# Fitting a two-helix minibinder to a thioesterase

One isoleucine, on a loop near the start of a Rhodospirillales thioesterase, lay against both helices of a 63-residue minibinder. Around it, the target offered leucine-rich loops, a short strand and helical surfaces dotted with acidic residues.

Target sequence: MTEMRLPAGLELLRPLISGSGRVEPAWIDHHNHMNVGYYGVAIDACLHGFTDVVDMGKAYRDTTNCGFFVLESHQTFKSEMRLGDEFVITCQLLDYSPKLMHIMAAMYRLGDDALAATAEYLWGHVDRERRRVVPFPADRLQALAGLHESHQAFAPVISAGLSIGIKR

Starting binder: DEEEAEFLREQNEIYMRFARELKAIARKVGDPDERAALRDEAFERMKKRARDSFRRWLPSRRR

A model of the two together, with the target as the first chain:
Amino acid sequence: MTEMRLPAGLELLRPLISGSGRVEPAWIDHHNHMNVGYYGVAIDACLHGFTDVVDMGKAYRDTTNCGFFVLESHQTFKSEMRLGDEFVITCQLLDYSPKLMHIMAAMYRLGDDALAATAEYLWGHVDRERRRVVPFPADRLQALAGLHESHQAFAPVISAGLSIGIKR
Amino acid sequence: DEEEAEFLREQNEIYMRFARELKAIARKVGDPDERAALRDEAFERMKKRARDSFRRWLPSRRR
Repeated sequence: MTEMRLPAGLELLRPLISGSGRVEPAWIDHHNHMNVGYYGVAIDACLHGFTDVVDMGKAYRDTTNCGFFVLESHQTFKSEMRLGDEFVITCQLLDYSPKLMHIMAAMYRLGDDALAATAEYLWGHVDRERRRVVPFPADRLQALAGLHESHQAFAPVISAGLSIGIKR
Repeated sequence: DEEEAEFLREQNEIYMRFARELKAIARKVGDPDERAALRDEAFERMKKRARDSFRRWLPSRRR
């Protein structure tokens, strides 16, 4: 792990925290761990801190009727979560285009800072009435450019673009 | 770039403060509803700080 471009001694949950939460009873299976499907639910629910930084949260949706549609996702599961465990979700903008965002999210268990899961997303910017992927407004695209520039200082928590497979 | 390095330090401080607040709430507050309310309040403060910090830095990069 490279701690690139930051002063020595900083302890980093990289590069921004987009949300936090607690494992709920409804998420627990009969083996007393968090059901794999609920990691995605929890992470999705915790992306507001990311969209709010670039002013594409609730107010943006309400005024423009535009939002985000998940086009692809890839998840990894690193450590089990149990009832009552608290977590933070980090988010990194890996890349963007006039219509798309490529994002790496990670769930960290709060008690021991363990990486519990990752979720890599491709998001499309969607006009919700037309149900079509549309370009970002120019001012939002400028904000994404700045966010991307600053996020490039960090190695992603795992390599992006990995395919599922048995490594031989 | 010293300006970007200062911005990244500020962002890290904002997020690390939030993480420490969450850990303190987890240690000190037993009631789940009170913990959730305190987490929500801390998160809103963190979001505002992070956004304000980003917006101050973003205009300086346009030059």

All structures and binding effects here were predicted by computer, and none was measured. Each round made substitutions in the reference, meaning the best design so far, and was compared with it.

## Round 1: M16Y, F54W, W57L

Together, M16Y, F54W and W57L made predicted binding much weaker. Binder Met16 had only grazed the target, but Phe54 had rested on target Val53, Ala143, Gly146 and Leu147, and Trp57 on Gly146 and Ser150. The variant could not be placed reliably. Resizing both aromatics may have spoiled their fit, though no substitution was tested alone.

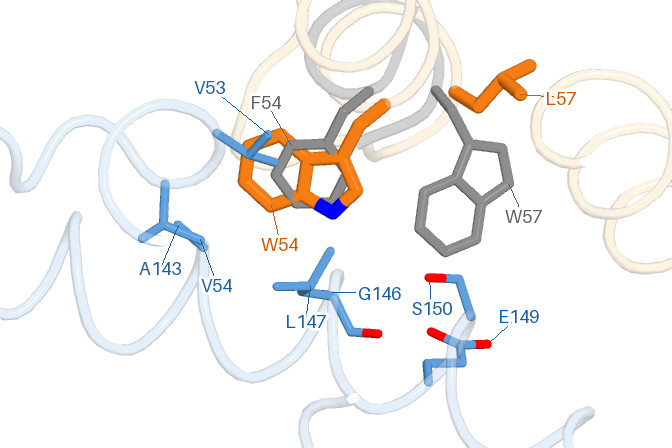
F54W and W57L near target Val53, Ala143, Gly146 and Ser150, with old side chains gray, new ones orange and target residues blue. These views use one predicted model apiece and draw its polar contacts as dashes; some don't hold up in repeat predictions, and the text doesn't count them.

## Round 2: E4V, N12G, A26E

With E4V, N12G and A26E, predicted binding was far weaker. Val4 removed a like-charge pairing with target Glu149, and Glu26 hydrogen-bonded to the backbone of target Gly111. However, Gly12 lost the asparagine's contacts with target Leu10 and Leu12, and the binder shifted, breaking Arg51's salt bridge to target Asp55. Glycine also tends to destabilize helices, but the blame cannot be assigned to one change.

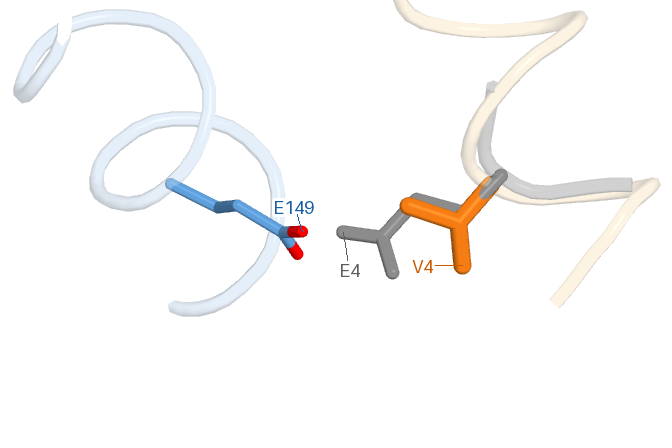
E4V beside target Glu149, with the old binder laid onto the new pose.

## Round 3: Y15V

Y15V weakened predicted binding sharply. The tyrosine had lain against target Leu16 and Ile17, the loop isoleucine, while the variant had no dependable pose. Valine is short and a poor helix former, so it probably could not cover this loop.

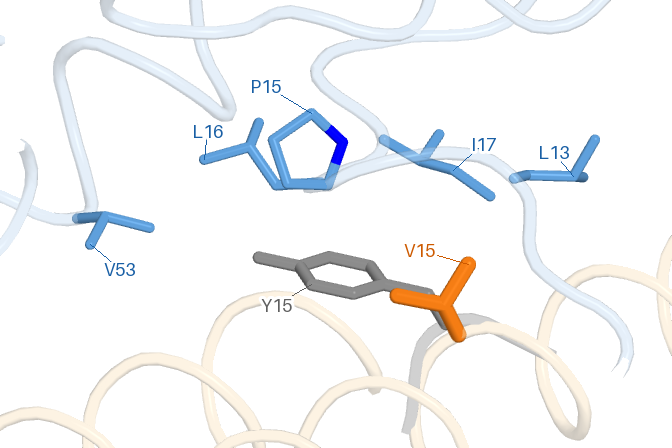
Y15V on the earlier pose, near target Pro15, Leu16 and Ile17.

## Round 4: K23W

Predicted binding was much weaker after K23W. Lysine had done two jobs, laying its hydrocarbon stem on target Leu110 and pairing its charge with Asp113. No convincing complex emerged with tryptophan, which cannot form that salt bridge and may be too bulky.

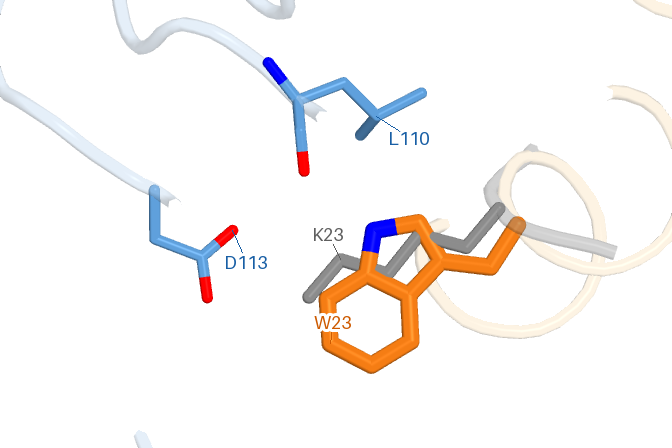
K23W on the earlier pose, beside target Leu110 and Asp113.

## Round 5: R9I, A26N, P32D

R9I, A26N and P32D also gave far weaker predicted binding. Binder Arg9 had leaned on target Pro7, while Ala26 and Pro32 only brushed target Glu86 and Arg22, respectively. The new pose was uncertain, and these modest contacts do not explain so large a loss.

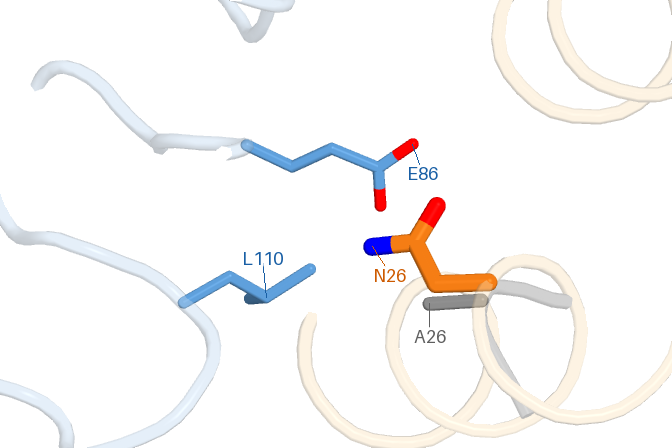
A26N on the earlier pose, near target Glu86 and Leu110.

## Round 6: L8N

L8N strengthened predicted binding and became the reference. Leucine had sat against target Ser150 and Phe154. Asparagine kept the Phe154 contact and added a hydrogen bond to Ser150, suggesting that a polar amide suits this partly polar spot. Elsewhere, binder Phe43 reached target His48, while contacts with target Gly49 and Gly146 were lost.

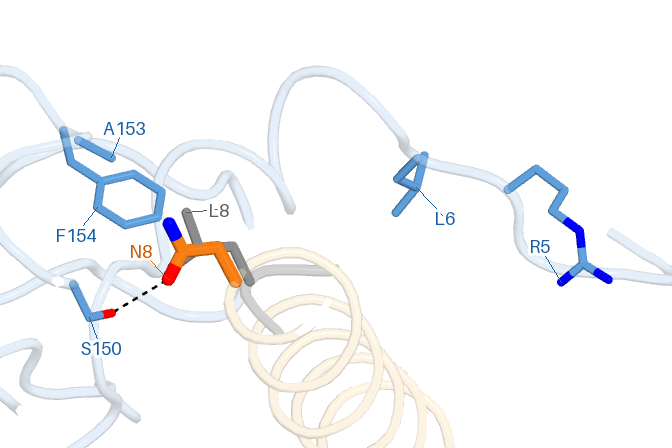
L8N beside target Ser150 and Phe154.

## Round 7: L22S, F43L, M46P

Combining L22S, F43L and M46P left predicted binding much weaker. Binder Leu22 had touched target Leu110, Phe43 had covered Ser18, Gly19 and His48, and Met46 had skimmed Ile17. The variant's position was unresolved. Two smaller side chains and a proline inside a helix offer several plausible causes.

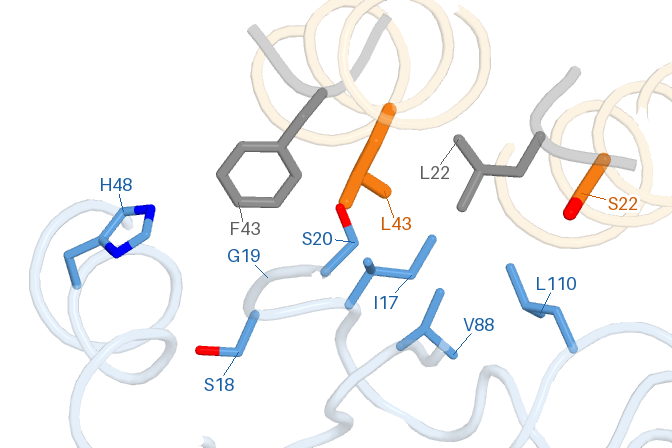
F43L and L22S near target Ser18, Gly19, His48 and Leu110.

## Round 8: L22Y, R51G, L58Q

Predicted binding fell steeply with L22Y, R51G and L58Q, and no trustworthy pose remained. The binder's leucines had met target Leu110 and Ala143, and Arg51 had paired with target Asp55. Glycine cannot keep that bridge, and more polar replacements may suit the leucines' nonpolar partners poorly, but the effects were not separated.

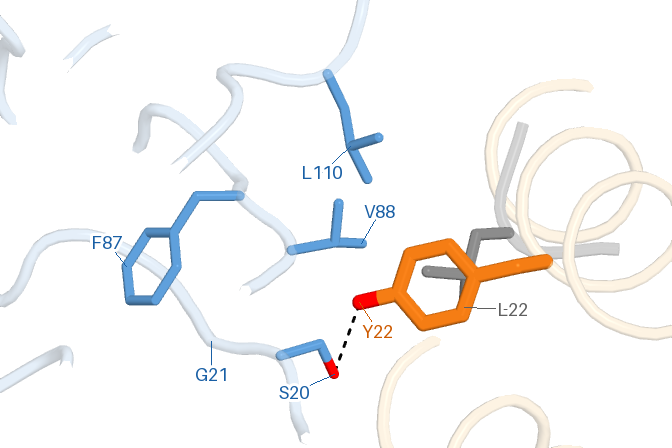
L22Y near target Ser20, Val88 and Leu110.

## Round 9: F43W

F43W made predicted binding weaker. Tryptophan kept phenylalanine's contacts with target Ser18, Gly19 and His48 and added Gly49, so touching more of the target was not enough. The larger ring may have fitted less comfortably, and binder Arg35 now sat near the like-charged target Arg22.

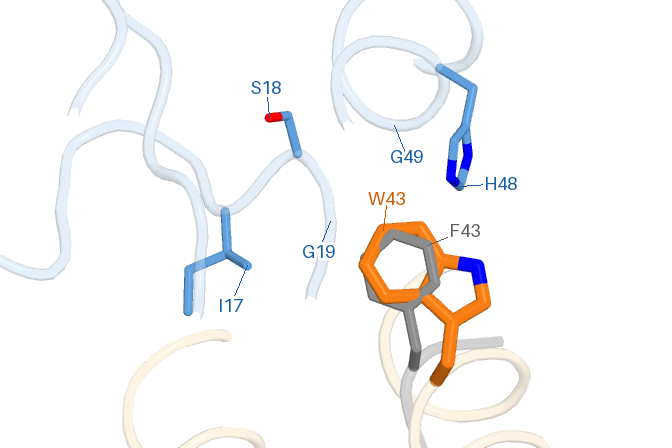
F43W among target Ser18, Gly19, His48 and Gly49.

## Round 10: F18L

Much weaker predicted binding followed F18L. Leucine still touched target Ile17, but the binder moved. It gained polar contacts with target Arg14 and Arg22, while Asn8 left target Phe154 and Leu22 left target Leu110. The phenyl ring may help set how the whole binder sits.

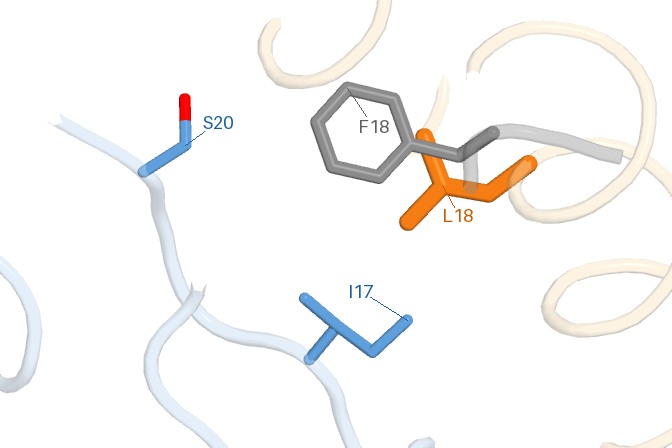
F18L beside target Ile17 and Ser20.

## Round 11: F7T

F7T weakened predicted binding greatly, leaving no well-defined complex. Phenylalanine's only partner had been target Ser150, which alone hardly explains the loss. Small, branched threonine may cover that surface poorly or unsettle the binder's first helix.

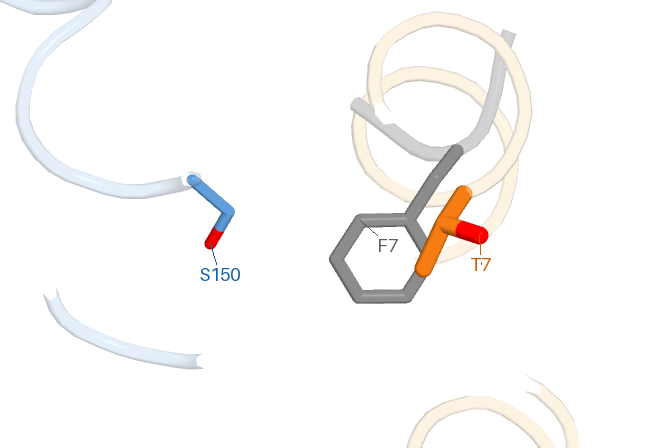
F7T beside target Ser150.

## Round 12: E4V

On its own, E4V made predicted binding stronger and was carried forward. Glutamate had pressed against target Glu149, and valine kept the contact without the likely repulsion. Binder Asn8 also gained a hydrogen bond to the backbone of target Ser150. This suggests that round 2 suffered from its other substitutions, although that variant also lacked Asn8.

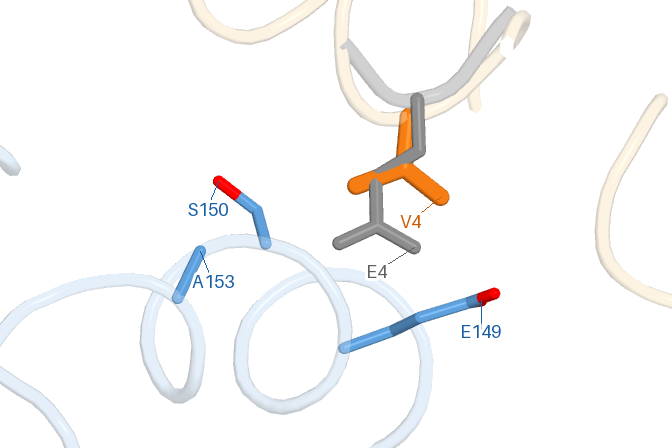
E4V near target Glu149, Ser150 and Ala153.

## Round 13: P32N

P32N left predicted binding about the same, so the reference stayed. Proline's backbone had hydrogen-bonded to target Arg22, whereas asparagine simply rested against that residue. The bond was apparently dispensable.

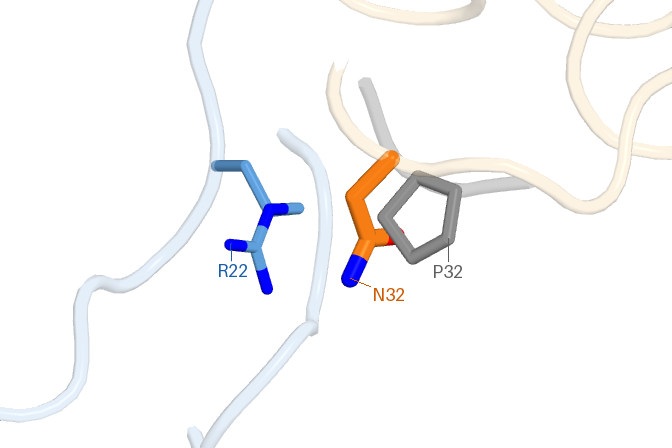
P32N beside target Arg22.

## Round 14: Y15H

Predicted binding was essentially unchanged by Y15H, which was not kept. Histidine preserved tyrosine's contacts with target Leu16 and Ile17 and replaced packing against Pro15 with a hydrogen bond to its backbone. Considering valine's result in round 3, a flat ring seems to be what this loop favors.

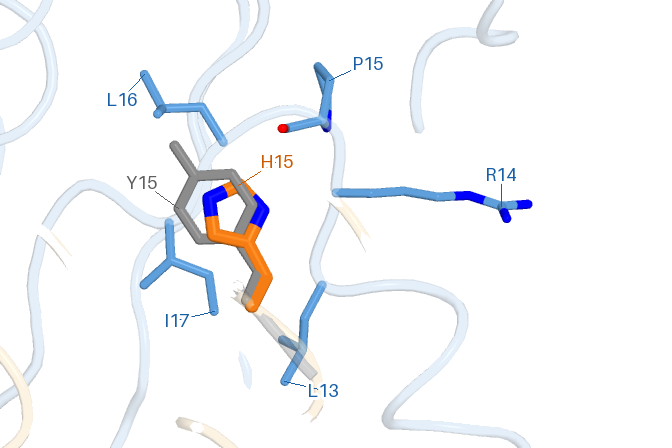
Y15H against target Pro15, Leu16 and Ile17.

## Round 15: Y15H, A19I, A26M

Y15H, A19I and A26M together gave stronger predicted binding and became the reference. Binder Ala19 had made no consistent contact, but isoleucine reached target Leu10, Leu13, Ile17 and Val88. Met26 settled on target Leu110, which alanine had only grazed, and His15 stayed on target Leu16 and Ile17. Since Y15H alone was neutral, the gain probably came from added hydrophobic packing at position 19, 26 or both.

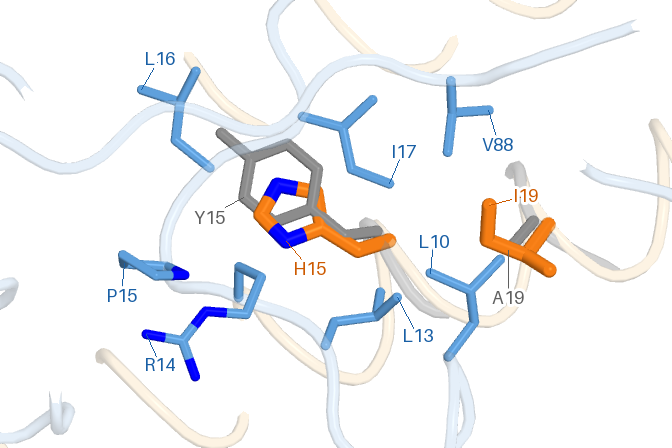
Y15H and A19I near target Leu10, Leu13, Leu16, Ile17 and Val88.

## Round 16: R39F

R39F produced no clear change in predicted binding and was not adopted. Arginine had touched target Ser20 and Gly21 and formed a salt bridge with Glu86, but it lay near the like-charged Arg22. Phenylalanine instead lay against target Glu86 and Leu110, while binder Leu22 and Lys23 lost touch with Leu110. The gains and losses may have cancelled.

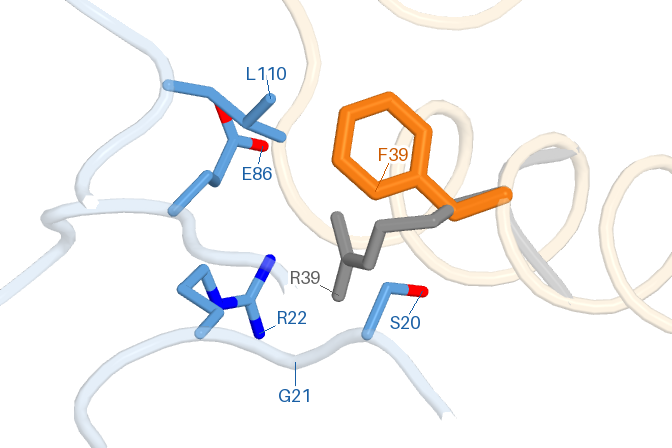
R39F among target Ser20, Arg22, Glu86 and Leu110.

## What this target wants

The best design came from round 15 and carried E4V, L8N, Y15H, A19I and A26M. Its predicted binding was far stronger than the starting binder's, with a confidently modelled interface.

Final binder: DEEVAEFNREQNEIHMRFIRELKAIMRKVGDPDERAALRDEAFERMKKRARDSFRRWLPSRRR

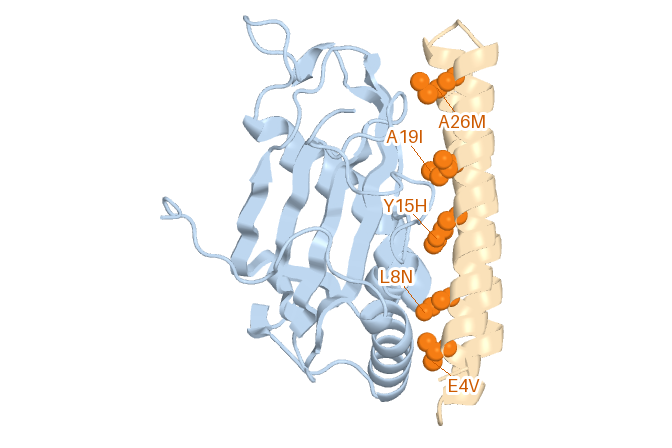
The final complex, with the target pale blue, the binder pale orange and side chains that differ from the start as orange spheres.

The predictions favor close packing around target Ile17, with a ring at binder position 15, phenylalanine at 18 and 43, and isoleucine at 19. Target Leu110 was covered by binder Leu22, Met26 and Lys23, with the lysine also pairing with target Asp113. Near target Glu149 and Ser150, they favor uncharged valine at binder position 4, phenylalanine at 7 and hydrogen-bonding asparagine at 8.

The binder's second helix supplied Phe54, Trp57 and Leu58 for packing, while Lys47, Arg51, Arg55 and Arg61 paired with target Asp52, Asp55 and Glu149. None of these was changed alone, so their individual importance remains uncertain. Binder positions 32 and 39 each tolerated the one alternative tried singly.

The predictions argue against valine at binder position 15, threonine at 7, leucine at 18, tryptophan at 23 or 43, and an acidic side chain at 4. Glycine or proline within the helices also warrants caution, although those appeared only alongside other substitutions.